Interface mutations in a minibinder designed against a MarR family regulator

A phenylalanine, grouped with a histidine and a second phenylalanine, marks the site on the target, a DNA-binding MarR family transcriptional regulator from Rhodobacterales. Beyond this aromatic patch, the site is largely helical and rich in charged side chains.

The target sequence was: MSKDQARALQAAISTMVRIQKIMEPSLKTTHGTLKLAPPDIQTMRFISEHPGSMSNAVARFLGVVPTTMSSIVDRLVKRGFVSRVRPEENRRAVALHLTEAGADVFAKLAAEELESSERMLSFLNDAQREEFVACAIKIAEGLERLKDQAE

The starting design, a minibinder of 93 residues, was: GFDYDRQRRELREKVRDARSFIEAARIARRMRYEAIIEVARDENKADQGMSDEEAARYDAEVNRPFRALQREIGDIFLAASAGGDDRFADLFR

Backbone model:
């Protein structure tokens, strides 16, 4: 792998981030309006896919310590997007659900993310789309593996 | 404990039988999350003031096998060939 390839990738990613930021205000997106932090969105995504998940499951998913996870959940509960339940049988088991408002907001966020992904792929032909998505998946799974390597 | 051998066999079989790279990725992602949820439930039941010996046993029987599965998922995709009918052929070597 050459540094020229790494620099080219770095520049391309920088452009993608810059253009996304420029477009957010003019599109009045849910991301731009609510200004949810990435961990907030990832938490809502996990709960949306796994309703009733325990707080420590989300913490493992995010790779954060319990105090950080509590702060994220507290923030989402205060904004009315997440509800928290502690069963009498196991008070350490904090079950998390999206509220109706949280589910609505997350659906809008997810749709905006999908539209952004579709826009990116629109510049590619079918063969390029297949290859790009496969490479992106390999990179994402490689990063997941790296996170678990220190064990 | 966490049954790594069963989880690994199930993962490899389902990924092998997947009709596309994207379907294989969905399967792997689902299994990653299901394992997280399973271990979180075990953790909540076990976290009642374990001795050093009980904590070490929990680590060996739950945490280490769990992390091994997470790494196995990554290994499968890093080893996968781009394109073609046998993109996961090395999975079964």
């Amino acid at each position: 792998m050459s540094k020229d390839q790494a620099r080219a990738l770095q520049a391309a990613i920088s452009t993608m981030v810059r253009i996304q930021k420029i477009m957010e205000p003019s599109l009045k997106t849910t991301h731009g309006t609510l200004k949810l932090a990435p961990p907030d969105i990832q938490t809502m995504r996990f709960i949306s896919e796994h309703p009733g998940s325990m707080s420590n499951a989300v913490a493992r998913f995010l790779g954060v310590v319990p105090t950080t996870m509590s702060s994220i959940v507290d923030r989402l509960v205060k904004r009315g997007f997440v509800s928290r339940v502690r069963p009498e049988e196991n008070r350490r088991a904090v079950a998390l659900h999206l509220t109706e408002a949280g589910a609505d907001v997350f659906a809008k966020l997810a749709a905006e993310e999908l539209e952004s992904s579709e826009r990116m792929l629109s510049f590619l032909n079918d063969a390029q789309r297949e290859e790009f998505v496969a490479c992106a998946i390999k990179i994402a799974e490689g990063l997941e593996r790296l996170k678990d390597q220190a064990e | 404990g966490f049954d790594y051998d069963r989880q690994r066999r199930e993962l490899r079989e389902k990924v092998r039988d997947a009709r596309s790279f994207i379907e294989a990725a969905r399967i792997a992602r689902r299994m990653r999350y299901e394992a997280i949820i399973e271990v979180a439930r075990d953790e909540n039941k076990a976290d009642q003031g374990m001795s050093d010996e009980e904590a070490a046993r929990y680590d060996a029987e739950v945490n280490r096998p769990f992390r091994a599965l997470q790494r196995e998922i990554g290994d499968i995709f890093l080893a996968a060939s781009a394109g073609g009918d046998d993109r996961f052929a090395d999975l079964f070597r």

All structures and all changes in binding described here were computed, and none was checked by experiment. A script chose the mutations, and each mutant was built from and compared with the best design up to that point, called the reference.

The first mutant was I37D+F77Y. In the starting design, I37 on binder helix 2 lay against target F46 and H50, and F77 on helix 4 against target I137 and E141. The mutant was predicted to bind far less tightly than the reference. It could not be placed reliably on the target. A carboxylate beside the aromatic patch was plausibly costly, although the tyrosine may also have contributed.

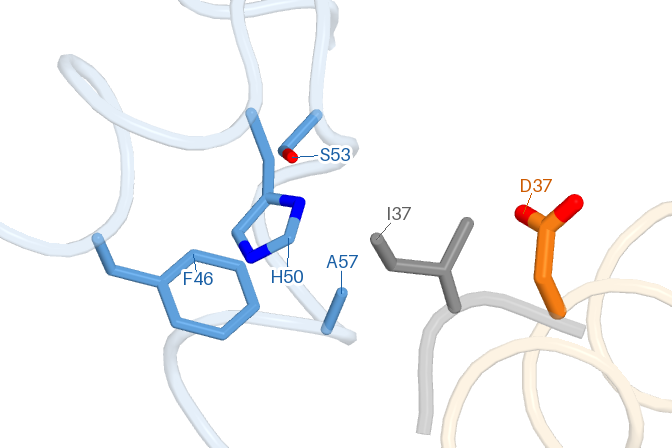
I37D, overlaid on the reference pose near target F46 and H50, with the old side chain gray, the new one orange and target residues blue. These views use one predicted model apiece and draw its polar contacts as dashes; some don't hold up in repeat predictions, and the text doesn't count them.

In R29E+R67D, the helix 2 arginine had formed a salt bridge with target E49, and the helix 4 arginine had touched target E151. Binding was assessed as far weaker than the reference's in the prediction. No dependable arrangement emerged, perhaps because both charge reversals set an acid opposite an acid.

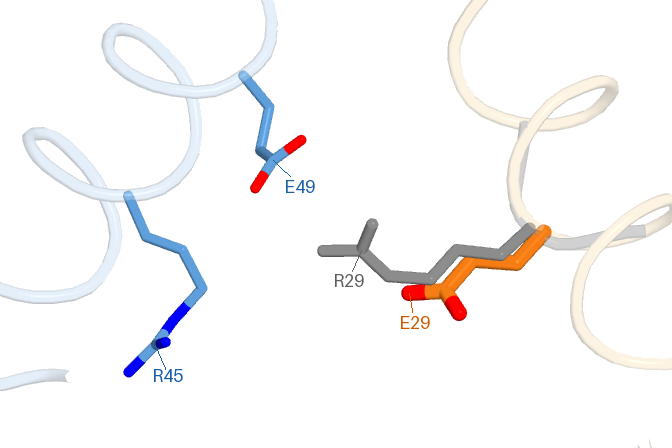
R29E with target R45 and E49.

G74S added a side chain to helix 4, where glycine had only grazed target E141 and R145. The resulting complex was predicted to be tighter, and the mutant became the reference. The serine hydrogen-bonded to both the backbone and the side chain of target E141 and rested against R145, suggesting that a small hydroxyl group made use of an unfilled polar space. Elsewhere, binder Q48 reached target R92, binder R71 approached the like-charged target R145, and binder F77 left target I137.

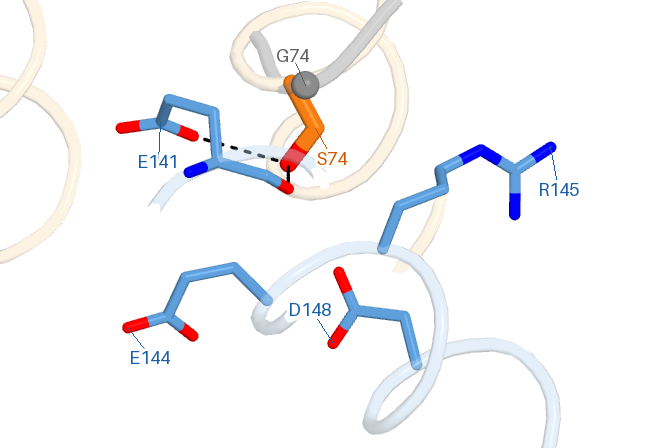
G74S with target E141, E144, R145 and D148.

R32P+E43Q altered helix 2, where R32 had paired with target E141 and E144, and E43 had made a hydrogen bond to target N56 and a salt bridge to R60. The mutant was computed to bind much less tightly than the reference. Its position on the target was unresolved. Proline may have distorted the helix, and both mutations removed charges used in salt bridges.

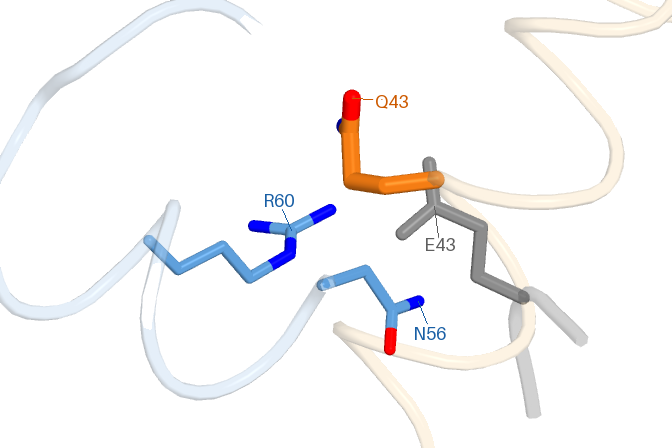
E43Q, overlaid on the reference pose, with target N56 and R60.

Y33F+Q70R changed a helix 2 tyrosine seated against target F46, H50 and F61, and a helix 4 glutamine that scarcely reached target D148. Its predicted binding was far weaker than that of the reference. The model gave no trustworthy complex, so the loss of the hydroxyl could not be separated from the addition of a long, positive side chain.

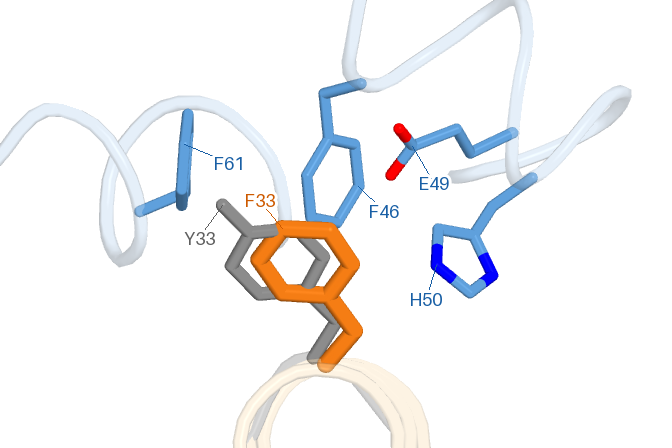
Y33F with target F46, E49, H50 and F61.

E43K+I73F replaced the binder's partner for target N56 and R60, along with a helix 4 isoleucine at the fringe of target E141. The complex was expected to be much looser than with the reference. Again no clear binding mode was found. Lysine may have repelled target R60, and the larger phenylalanine may have crowded its surroundings.

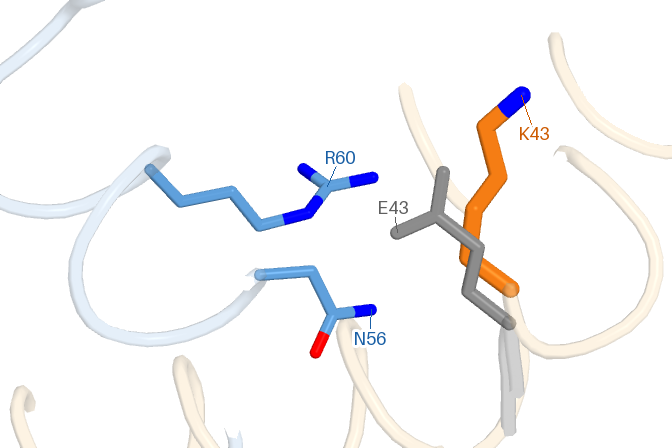
E43K, overlaid on the reference pose, with target N56 and R60.

Y33E+Q48A exchanged the tyrosine on the aromatic patch and shortened a loop glutamine that had leaned on target R92. This mutant was predicted to bind more tightly than the reference, and both mutations were carried forward with G74S. Binder E33 kept contact with target F46, H50 and F61 and added a hydrogen bond to H50, while A48 had no lasting partner. That bond may have outweighed the nearby negative charge of target E49, though neither mutation was tested alone.

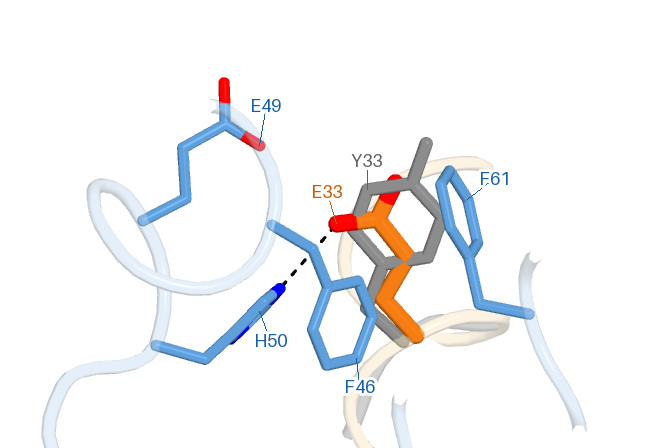
Y33E with target F46, E49, H50 and F61.

F21Y+R41K involved two helix 2 residues: F21 had covered target A134 and I137, whereas R41 had made no persistent contact. Computed binding was weaker than that of the reference. The tyrosine retained those neighbours, reached target V133 and hydrogen-bonded to the backbone of E130, and the lysine remained free. However, the backbone of binder A80 lost its hydrogen bond to target K138, so accommodating the hydroxyl may have disturbed this end of the interface.

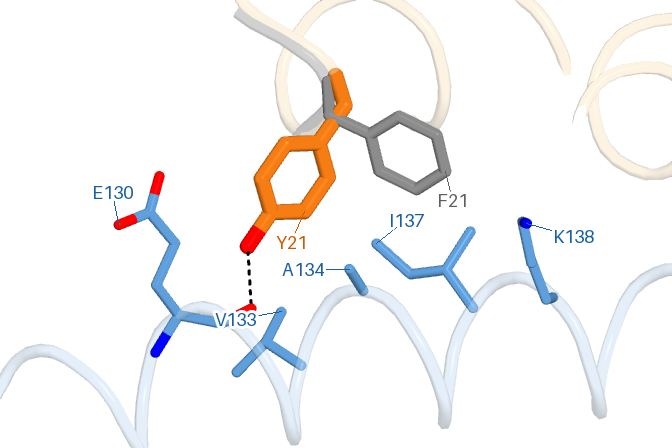
F21Y with target E130, V133, A134, I137 and K138.

I37H alone replaced the isoleucine that lay against target F46 and H50. The modelled complex was looser than with the reference. The histidine hydrogen-bonded to target S53 and gave up both aromatic neighbours, suggesting that the polar contact was a poor exchange for nonpolar packing.

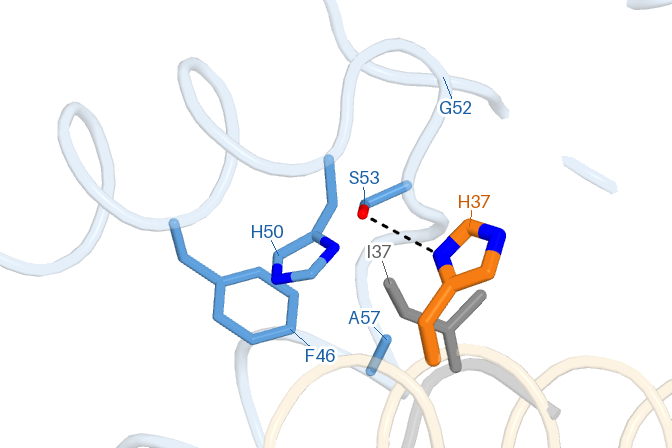
I37H with target F46, H50 and S53.

F77W enlarged the helix 4 ring that rested on target E141. The mutant was predicted to bind far less tightly than the reference. Tryptophan still touched E141, but the bond from binder A80 to target K138 disappeared. Its bulk may have displaced the adjoining loop, although the contacts hardly explained so large an effect.

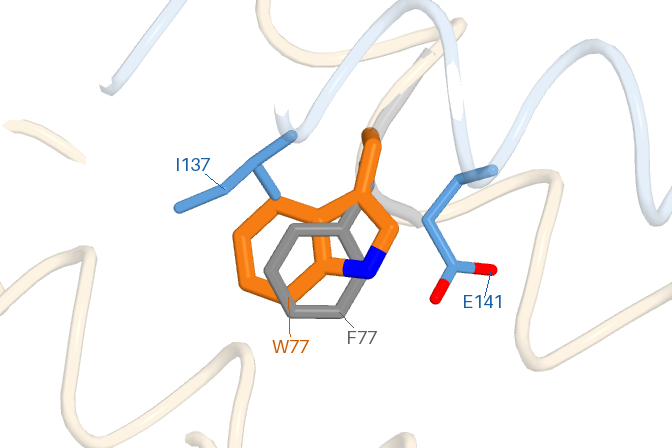
F77W with target I137 and E141.

D47T+F66D changed an aspartate at the end of helix 2 with no stable target partner and a helix 4 phenylalanine that brushed target R60. Binding was computed to be stronger than that of the reference, and this mutant took its place. The backbones of binder T47 and M50 hydrogen-bonded to target R92, binder D52 formed a salt bridge with it, and binder A48 met target N90. The new D66 made no sustained contact, and hydrogen bonds from binder E43 to target N56 and from binder N63 to target R60 were lost. Closer engagement of the target loop around R92 probably accounted for the gain, which could not be assigned to either mutation.

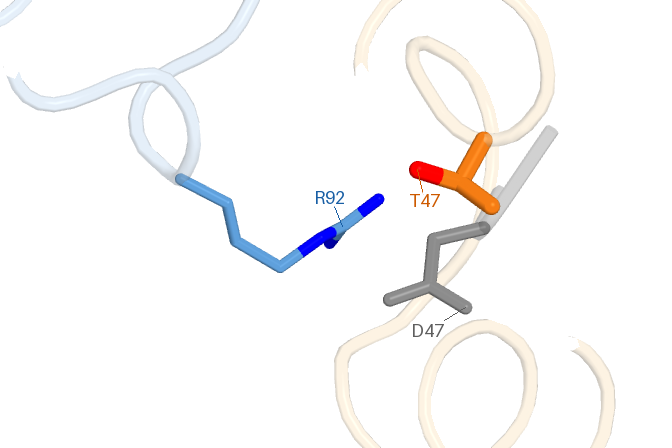
D47T with target R92.

A55G removed a helix 3 methyl group that had supported target R92. The complex was predicted to be looser than with the reference. Glycine scarcely met the arginine, the backbone bonds to it from binder T47 and M50 were lost, and binder R71 no longer paired with target D148. The alanine apparently helped to position R92, either directly or by steadying the binder helix.

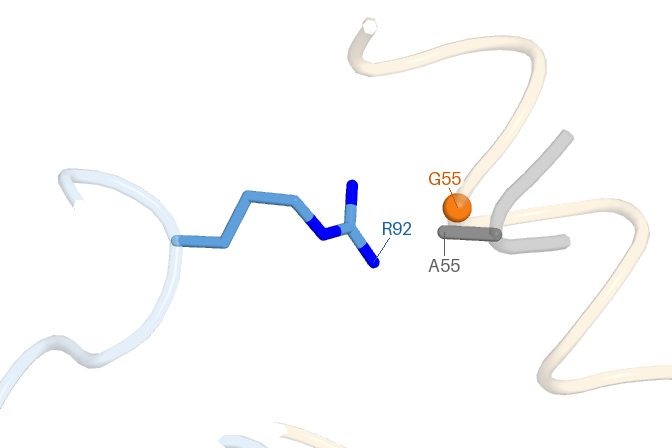
A55G with target R92.

E33Y+I37H altered two residues on the aromatic patch, both touching target F46 and H50, with E33 also contacting F61 and hydrogen-bonding to H50. The mutant was modelled as binding far less tightly than the reference. Tyrosine kept the packing without the hydrogen bond, while histidine stayed on the patch and bonded to target S53. Helix 2 gained contacts with target M54, N56 and R60, but binder R71 parted from target D148. The drop was larger than for I37H alone, consistent with a preference for glutamate at position 33, although that earlier comparison used a different reference.

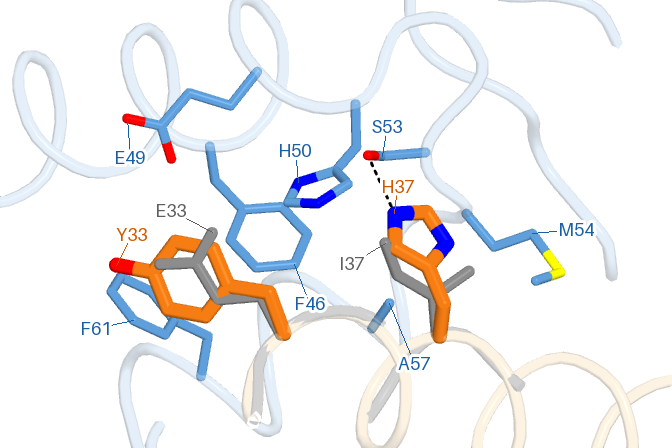
E33Y+I37H with target F46, E49, H50, S53 and F61.

I37H+A40G combined the same isoleucine replacement with loss of a helix 2 alanine that had nestled against target N56 and A57, its backbone bonded to N56. Predicted binding was weaker than that of the reference. The histidine touched target H50 and bonded to S53 but lacked F46, and the glycine only skimmed the alanine's former partners. Both changes plausibly thinned the packing beneath helix 2.

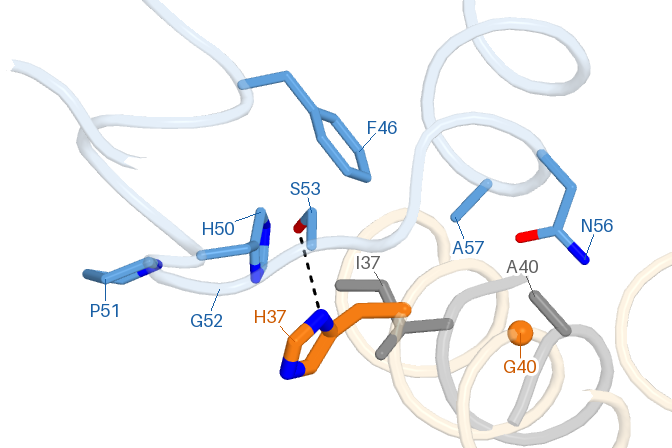
I37H+A40G with target F46, H50, S53, N56 and A57.

In I37H+Q70N, the isoleucine on target F46 and H50 was changed together with a helix 4 glutamine that by then had no regular contact. The complex was expected to be looser than with the reference. Histidine touched only target S53, asparagine came just within reach of target E144 and D148, and binder A40 lost its backbone bond to target N56. Across its varied placements, histidine thus seemed to fit the patch less well than isoleucine.

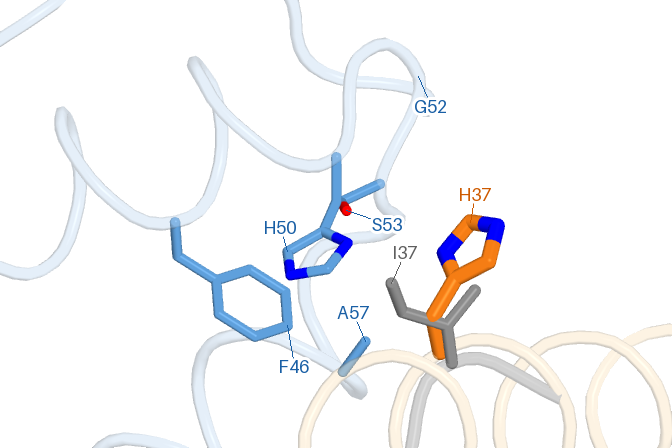
I37H with target F46, H50, S53 and A57.

F21L substituted an aliphatic side chain for the ring over target A134 and I137. The mutant was computed to bind less tightly than the reference. Leucine kept both neighbours, and contacts appeared elsewhere with target N56, R60 and E151, but the salt bridge from binder R71 to target D148 was lost. The smaller side chain may have covered the nonpolar surface less fully, though the contacts did not settle this.

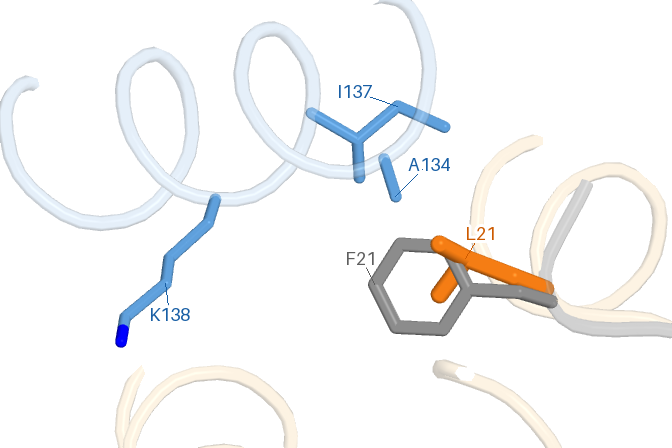
F21L with target A134, I137 and K138.

F21L+Q70N replaced that same ring together with the unengaged helix 4 glutamine. Its modelled binding was weaker than that of the reference. Leucine again met target A134 and I137, asparagine hydrogen-bonded to target D148, and binder S81 touched target K138. These contacts apparently did not compensate for those lost between binder I22 and target V133, in the salt bridge of binder R71, and in the backbone bond of binder A80.

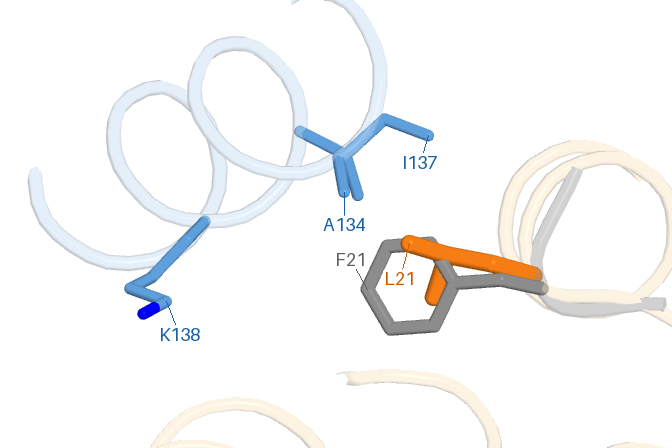
F21L in the double mutant, with target A134, I137 and K138.

F21Q+E43D changed the phenylalanine on target A134 and I137 and shortened the glutamate paired with target R60. The complex was predicted to be far looser than with the reference. Glutamine retained only A134, and aspartate lost the salt bridge, merely skirting target N56. Binder S81 met target K138, while binder R71 withdrew from target R145 and D148. A polar group on a nonpolar surface and an acid with less reach may both have contributed.

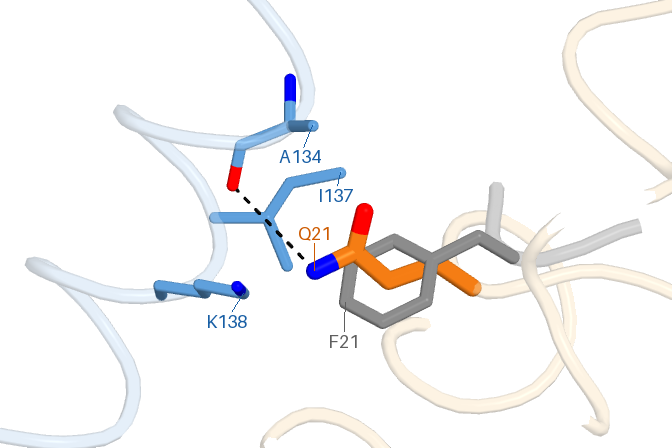
F21Q with target A134, I137 and K138.

The best design overall was therefore Y33E+D47T+Q48A+F66D+G74S. It was predicted to bind far better than the starting design, and its interface was modelled with confidence.

Its sequence was: GFDYDRQRRELREKVRDARSFIEAARIARRMREEAIIEVARDENKATAGMSDEEAARYDAEVNRPDRALQREISDIFLAASAGGDDRFADLFR

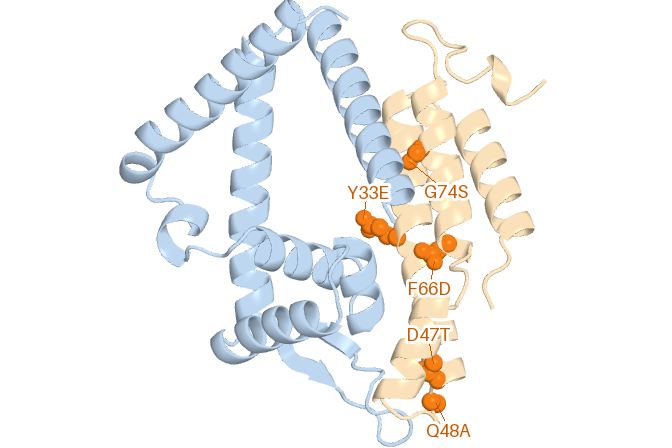
The final complex, with the target pale blue, the binder pale orange and the side chains that differ from the start as orange spheres.

Taken together, the predictions favored an interface carried by binder helices 2 and 4, with nonpolar side chains of the appropriate size. These were phenylalanine at position 21 over target A134 and I137, isoleucine at 37 against target F46 and H50, and phenylalanine at 77 beside target I137 and E141. Serine at 74, bonded to target E141, was the only gain traced to a single mutation. Glutamate at 33, bonded to target H50, and alanine at 40, against target N56 and A57, were supported by double mutants only.

The predictions also favored enclosing target R92 with the binder backbone at 47 and 50, an acid at 52 and alanine at 55. The best design retained complementary charges, with binder arginines 29, 32, 67 and 71 facing target acids, and binder E43 and D75 facing target R60 and R145. Histidine at 37, leucine at 21, glycine at 55 and tryptophan at 77 were each disfavored alone, as were double mutants that reversed salt-bridging charges, put proline in helix 2 or added polarity at 21 or 37. In the models, new hydrogen bonds tended to help where they left the surrounding contacts largely intact.